Nanobody variants against a PAN domain-containing protein

The target was a PAN domain-containing protein from Alphaproteobacteria. Its site consisted of one face of a helix plus the neighbouring strands and loops, a surface that mixes small hydrophobic side chains with acidic ones.

Target sequence: MRRLFHGTWLAAGMAVFAVQAGAEEQHCRFYPKAGLIASAYDIVGAEACKAACVETEGCAAWSYTPHNFRPETGPGWCRLMAAVDEEVDDDRDYCGRL

The binder was a 123-residue nanobody (VHH), starting from this sequence: QVQLVESGGALVQPGGSLRLSCAASGFTSPIIDMKWYRQAPGKEREWVAGIIRKTDSTSYEDSVKGRFTISRDDARNTVYLQMNSLKPEDTAVYYCAALTVSVYPPGRLYTYWGQGTQVTVSS

Co-folded model of the target and the binder:
């Protein structure tokens, strides 16, 4: 008889971290139809906008427009929303879903 | 009563170091990030550094990278700015700021400001 396999052992190694989407701050723009949960123009960085969504009850998605000349360090426009009505490709803005 | 209180500003020589502190108190809403700004006489206020509360992710304005370090102490509800290799161009009033999101009513993003602390770098 064969004591053969630890097939589970081989498969287990591959399943541990097969996918890691990472922090997906993609270049995109979300448009809420109506009823933004929150919006502010003085948010510095897409990470802060995402963090604001995490801390805001009912927020499921965020969209961030960086400062025109200082995209990493300048005040930007953060929009928080419960649902996305339209997603548009954009090479400057960042957006994400929780 | 919400307060941000900066301290540690002083007169130092070029090449010197200072550590600024900002103590936060009275906040009932979650703090999202804490930041340092500065304003030199006759100039606009500029962002210097920031830290995200939950992740400790830090960021810096280009002119201070490698010289300044932002950090926080959760137990004391305090953020720090370690400033090394100070230059006369760093002379300014330094302000602490905190971004919050309100709970009642939910969904208001608001920035609170401290009163500022003076840093002077001069021979």
């Amino acid at each position: 008889m064969r004591r053969l396999f630890h097939g589970t052992w081989l498969a287990a190694g591959m399943a541990v971290f097969a996918v890691q989407a990472g922090a997906e701050e993609q270049h995109c723009r979300f448009y809420p139809k109506a009823g933004l949960i929150a919006s502010a123009y003085d948010i510095v960085g897409a990470e802060a906008c995402k963090a604001a969504c995490v801390e805001t009850e009912g927020c499921a998605a965020w969209s961030y427009t960086p400062h025109n000349f200082r995209p990493e360090t300048g005040p930007g426009w953060c929009r928080l929303m419960a649902a996305v009505d339209e997603e548009v490709d954009d090479d400057r803005d960042y957006c994400g879903r929780l | 009563q919400v307060q941000l209180v900066e301290s540690g500003g002083a007169l130092v020589q070029p090449g010197g170091s200072l550590r600024l502190s900002c103590a936060a108190s009275g906040f009932t809403s979650p703090i999202i990030d804490m930041k340092w700004y500065r304003q030199a006489p006759g100039k606009e206020r500029e962002w210097v550094a920031g830290i995200i509360r939950k992740t400790d992710s830090t960021s810096y304005e280009d002119s201070v990278k490698g010289r300044f370090t932002i950090s926080r102490d959760d137990a004391r509800n305090t953020v720090y700015l370690q400033m090394n290799s100070l230059k006369p161009e760093d002379t300014a009033v330094y302000y602490c700021a905190a971004l919050t999101v309100s709970v009642y009513p939910p969904g208001r993003l608001y920035t609170y400001w401290g009163q500022g602390t003076q840093v002077t770098v001069s021979s």

All structures and outcomes here were computed, and none was confirmed by experiment. Numbering runs sequentially along each chain and follows no antibody scheme.

In the starting model, the binder's Ile32 (CDR1) and Ile52 (CDR2) lay against the target helix, while its Arg53 and Lys54 formed salt bridges with target Glu55. CDR3 reached the strand and loops alongside, and framework Trp47 rested on target Val44 and Thr73. Each step was made on the best design so far, called the baseline, and compared with it.

Step 1 was L109E, in CDR3, and the variant was predicted to bind the target far worse. Leu109 had rested on target Ala38, Ala40 and Ala52, where a strand meets the helix. With glutamate there, the nanobody could not be placed with confidence. Alanine methyl groups offer a carboxylate nothing in exchange for the water it sheds, so burying a charge was the likely problem.

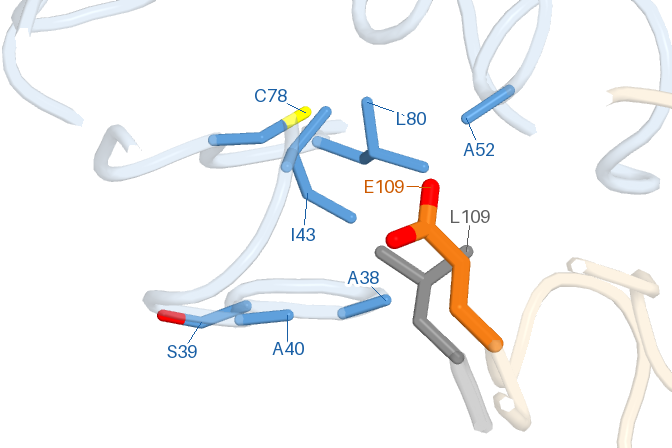
L109E laid onto the earlier design's pose near target Ala38, Ala40 and Ala52, with the old side chain gray, the new one orange and target residues blue. Only one of the repeated predictions is pictured each time, with dashes for its possible hydrogen bonds; the description keeps to bonds found in a majority of the models.

Step 2 compared L109P with the baseline, and the computed outcome was strongly negative for binding. No reliable pose emerged. Proline is uncharged, but it lacks leucine's reach and restricts the backbone, so it may have left the alanine patch uncovered, bent CDR3, or both. Leu109 stayed.

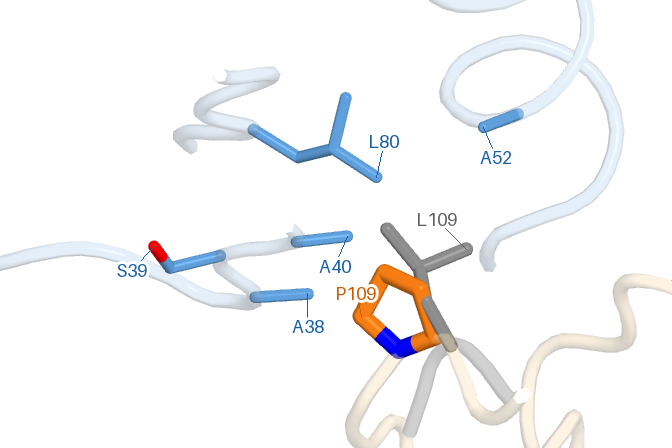
L109P beside target Ala38, Ser39, Ala40, Ala52 and Leu80.

With I52E in step 3, predicted binding came out much weaker than for the baseline. Ile52 of CDR2 had packed against target Glu47 and Ala48 on the helix, and the variant had no dependable placement. The mutation probably gave up a hydrophobic contact while bringing a negative charge next to that of Glu47.

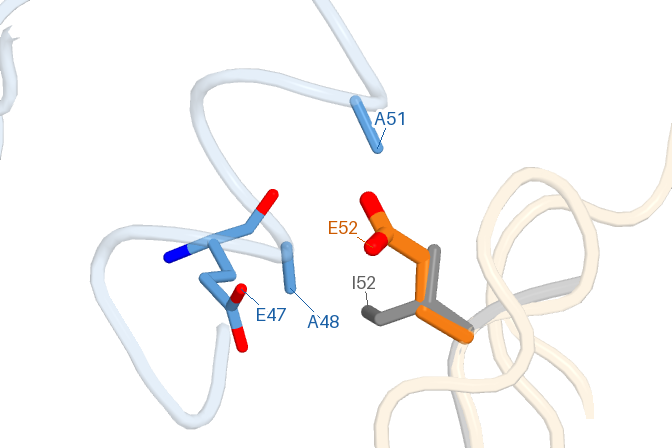
I52E laid onto the earlier design's pose, with target Glu47, Ala48 and Ala51.

The bottom line on step 4, I52W, was much poorer predicted binding. Tryptophan kept the position hydrophobic, yet the model settled on no convincing complex. A plausible reading is that the rigid indole was too large for the space isoleucine had filled against the helix. Ile52 was retained.

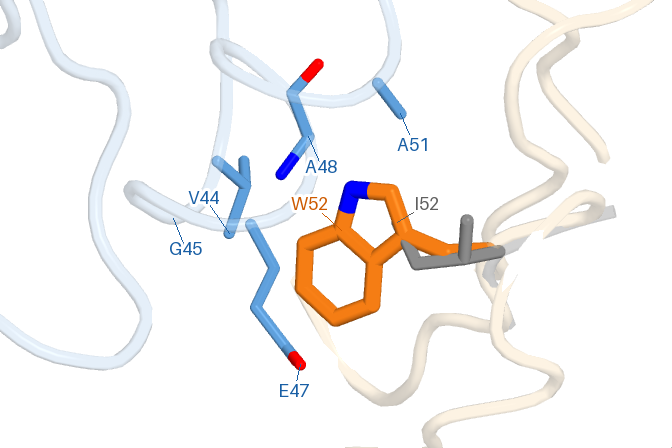
I52W laid onto the earlier design's pose near target Val44, Glu47, Ala48 and Ala51.

Step 5 was K54E, and honestly, the mutant looked like a big setback in the prediction. Lys54 of CDR2 had both leaned on target Glu55 and formed a salt bridge with it. The variant's pose was too uncertain to read contacts from, but reversing the charge would be expected to turn that attraction into repulsion.

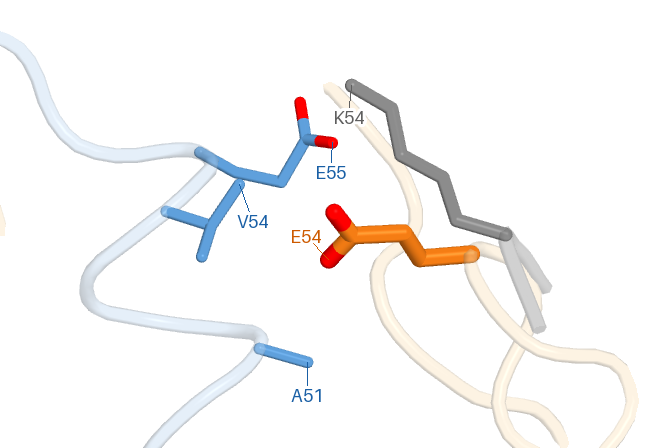
K54E laid onto the earlier design's pose, with target Ala51, Val54 and Glu55.

The K35R variant of step 6 was predicted to bind about as well as the baseline. Lys35, in CDR1, had no consistent contact with the target, whereas arginine reached the backbone of target Asp42 and made a hydrogen bond. That bond may only have repaid the cost of desolvating and ordering a flexible side chain. An extra contact need not make a better design, and Lys35 stayed.

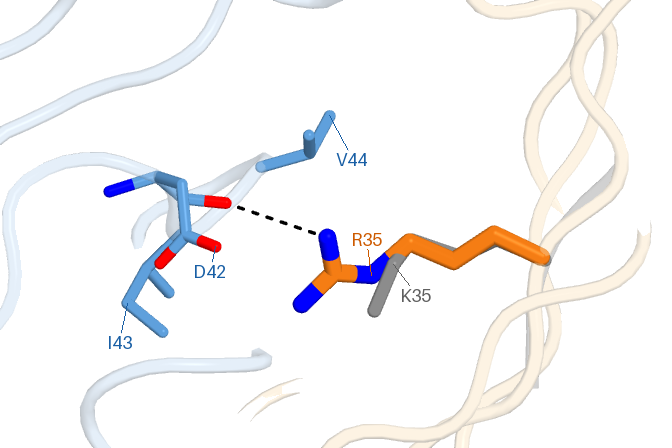
K35R beside target Asp42, Ile43 and Val44.

Step 7 set K54L/V101Y against the baseline, with a computed outcome that was sharply negative for binding. Lys54 had paired with target Glu55, and Val101 of CDR3 had packed against Glu55 and Thr56. The double mutant gave no trustworthy pose. Leucine cannot form the salt bridge and tyrosine may have crowded the end of the helix, but the two effects could not be separated.

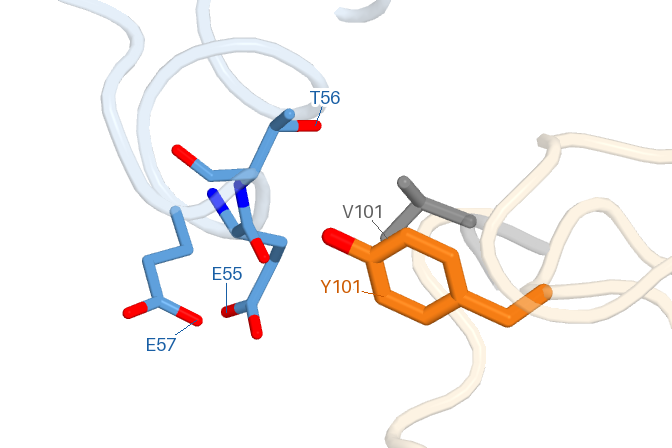
V101Y laid onto the earlier design's pose near target Glu55, Thr56 and Glu57.

With I52V in step 8, modelled binding came out far weaker than for the baseline. Valine is only one carbon shorter than the isoleucine that had touched target Glu47 and Ala48, yet the complex was no longer confidently predicted. The contacts alone hardly explain so large a drop. Together with the glutamate and tryptophan results, it suggested that this position needed a closely matched hydrophobic shape.

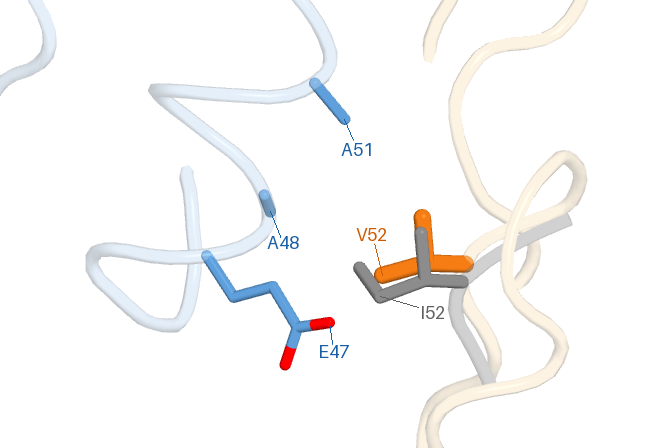
I52V beside target Glu47, Ala48 and Ala51.

For step 9, P30R, the bottom line was greatly improved predicted binding. Pro30 in CDR1 had only grazed target Glu55, while arginine packed against that residue and hydrogen bonded to its backbone. Carbonyls near the C-terminal end of a helix are often free to accept such a bond, and the acidic surroundings probably suited a positive charge too. P30R was carried forward as the new baseline.

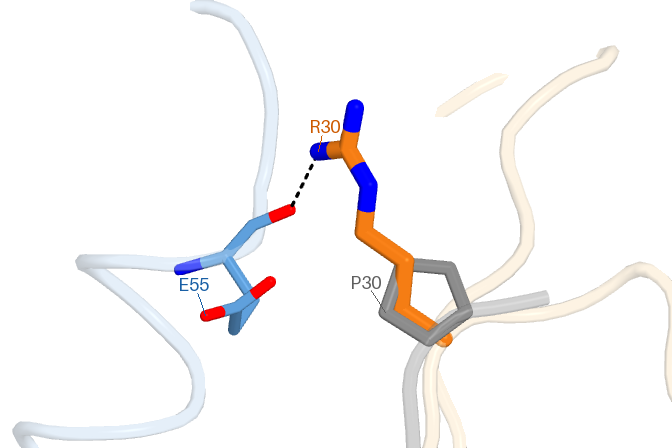
P30R beside target Glu55.

Step 10 was S57A, which frankly looked like a large move backward for predicted binding. The binder's Ser57, in CDR2, had hydrogen bonded to target Glu47, and alanine made no lasting contact. Elsewhere, Leu109 picked up packing against target Ala52, and Arg30 lost its packing against Glu55. The missing hydroxyl was the simplest explanation, although those shifts may have contributed. The mutation was dropped.

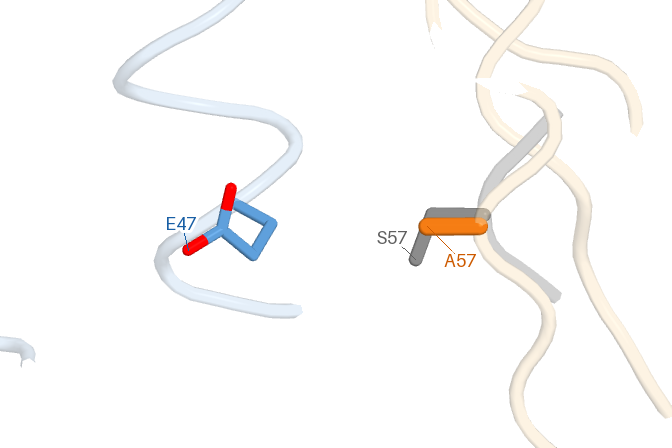
S57A beside target Glu47.

In step 11, the R53T/V101T variant was predicted to bind much worse. Threonine at 53 lost the salt bridge to target Glu55, and threonine at 101 only brushed Glu55 and Thr56, where valine had packed. Arg30 also lost its hydrogen bond to the Glu55 backbone, though Leu109 gained contact with target Ala52. The hold around Glu55 seemed to loosen from several sides, and neither mutation could be blamed alone.

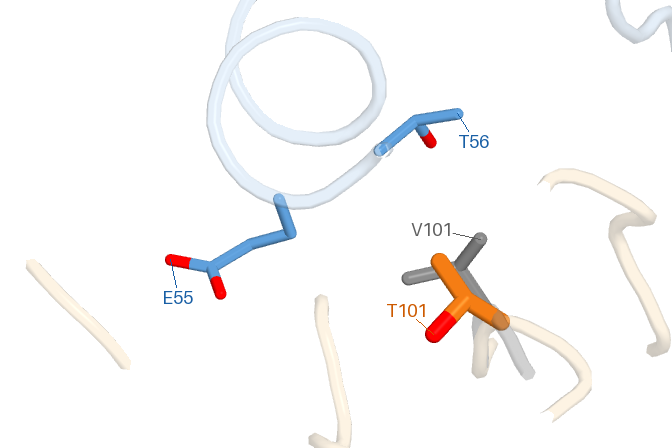
V101T beside target Glu55 and Thr56.

Step 12 compared S57G/G107R with the baseline, and the computed outcome was positive for binding. Gly107 in CDR3 had made only glancing contact with target Ile37, Ala38 and Thr56. Arginine packed against Ile37 and Thr56 and formed a salt bridge with target Glu57, using both its aliphatic stem and its charged tip. Glycine at binder position 57 gave up the hydrogen bond to Glu47. Meanwhile, Leu109 gained packing against target Leu80, and Arg30 lost its packing against Glu55. The contacts pointed to the new arginine, though this step could not divide the credit. Both mutations joined P30R in the baseline.

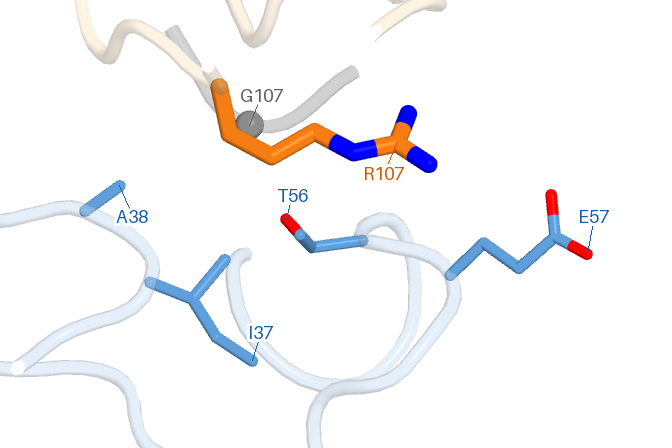
G107R beside target Ile37, Ala38, Thr56 and Glu57.

With R107E/L109A in step 13, predicted binding came out far weaker than for the baseline. Arg107 had been paired with target Glu57, and Leu109 had covered target Ala38, Ser39, Ala40 and Leu80. The variant could not be positioned reliably. Charge repulsion at 107 and lost hydrophobic packing at 109 were both plausible causes.

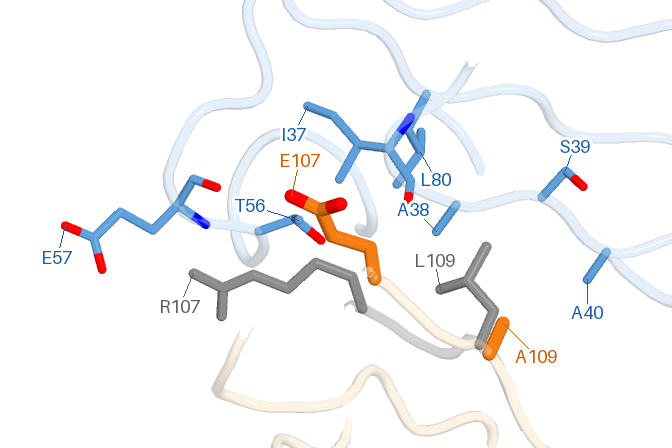
R107E/L109A laid onto the earlier design's pose near target Ile37, Ala38, Ala40, Glu57 and Leu80.

The verdict on step 14, R107G, was much poorer computed binding. Glycine lost the salt bridge to target Glu57 and merely skimmed Ile37, Ala38 and Thr56, while the binder's Lys54 shifted its packing from target Val54 to Glu55. Because Gly57 remained in the binder, this reversal isolated Arg107 and supported it as the source of the gain in step 12. Arg107 was kept.

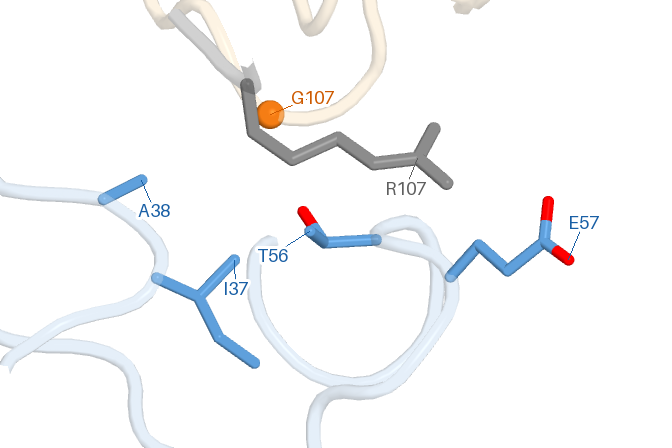
R107G beside target Ile37, Ala38, Thr56 and Glu57.

Step 15 was D33M/L99Y, and honestly, the mutant looked like a major loss in the model. Asp33 in CDR1 had scarcely reached target Ala48, and Leu99 in CDR3 had packed against target Ile43. No well-defined complex came back. Both replacements are larger and could have crowded the interface, but neither was tried alone, so the cause remained open.

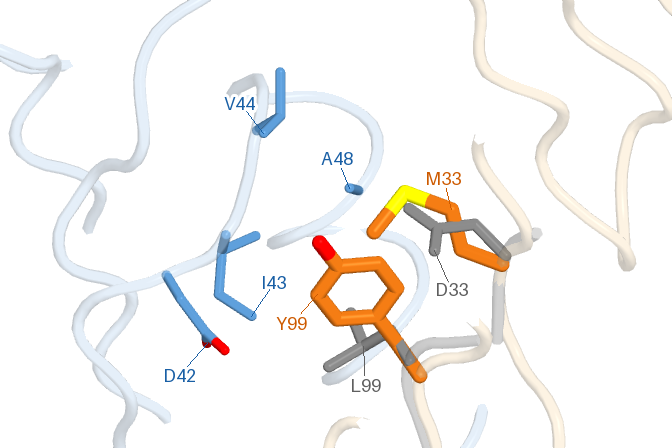
D33M/L99Y laid onto the earlier design's pose near target Asp42, Ile43, Val44 and Ala48.

The Y110E variant of step 16 was predicted to bind the target better. Neither tyrosine nor glutamate at this CDR3 position made a persistent target contact. Elsewhere, Lys35 gained packing against target Val44, and Lys54 lost its packing against target Val54. These contacts did not clearly explain the gain, which might have come indirectly through the shape of the loop. Y110E was added to the baseline.

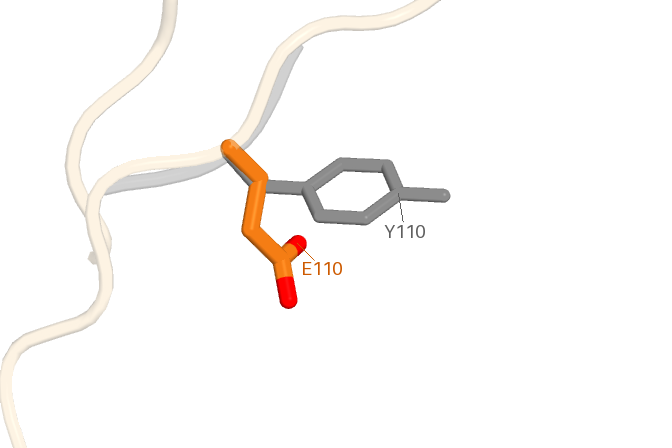
Y110E, with no target residue close enough to be drawn.

Step 17 set I32W/K35M against the baseline, and the computed outcome was heavily negative for binding. In CDR1, Ile32 had sat on target Ala51, Ala52 and Glu55, and Lys35 on target Val44. The variant yielded no credible pose. Alanines let a partner approach a helix closely, so tryptophan may have had too little room, although methionine could have contributed as well. Neither mutation was kept.

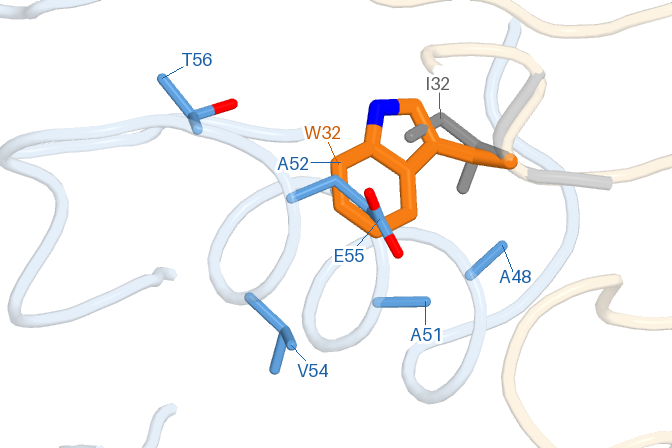
I32W laid onto the earlier design's pose near target Ala48, Ala51, Ala52 and Glu55.

The best design overall was therefore the one from step 16, P30R/S57G/G107R/Y110E. It was predicted to bind far better than the start, and its interface was modelled with confidence.

Final sequence: QVQLVESGGALVQPGGSLRLSCAASGFTSRIIDMKWYRQAPGKEREWVAGIIRKTDGTSYEDSVKGRFTISRDDARNTVYLQMNSLKPEDTAVYYCAALTVSVYPPRRLETYWGQGTQVTVSS

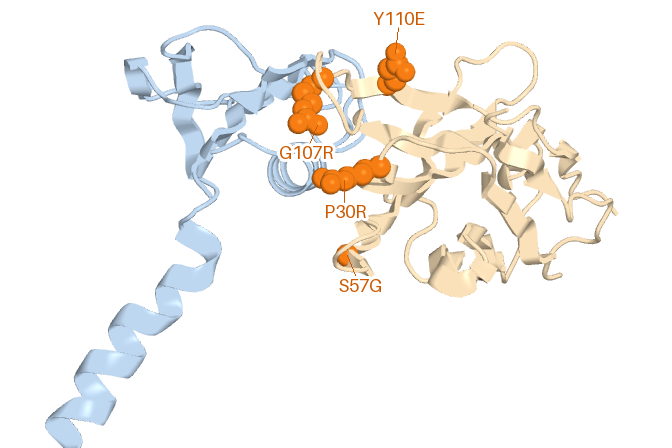
The whole final complex, with the target pale blue, the binder pale orange and the side chains that differ from the start as orange spheres.

What the predictions favored against this target was positive charge around the acidic end of its helix and the loop that follows. The binder's Arg53 and Lys54 formed salt bridges with target Glu55, Arg30 bonded to that residue's backbone, and Arg107 paired with target Glu57 while lying on Ile37 and Thr56. Single mutations supported long, basic side chains at 30, 54 and 107, whereas the evidence for 53 came from a double mutant.

They also favored medium-sized aliphatic side chains over the alanine-rich surface, most clearly the binder's Ile52 against the helix and Leu109 against the strands. Ile32, Leu99 and Val101 fitted that picture but were only mutated in pairs. Trp47, on target Val44 and Thr73, and Thr111, hydrogen bonded to target Asp42, were never varied. At binder position 57, serine was preferred to alanine, and glycine was carried along with no demonstrated benefit of its own. Glutamate was preferred to tyrosine at 110, which made no direct contact.

The changes to avoid, going by these predictions, were acidic residues facing the target's glutamates or its alanine patch, proline at 109, and even a small trim of Ile52. Every variant that put a large aromatic ring in place of an aliphatic contact also fared much worse, though only at position 52 was that change tested alone.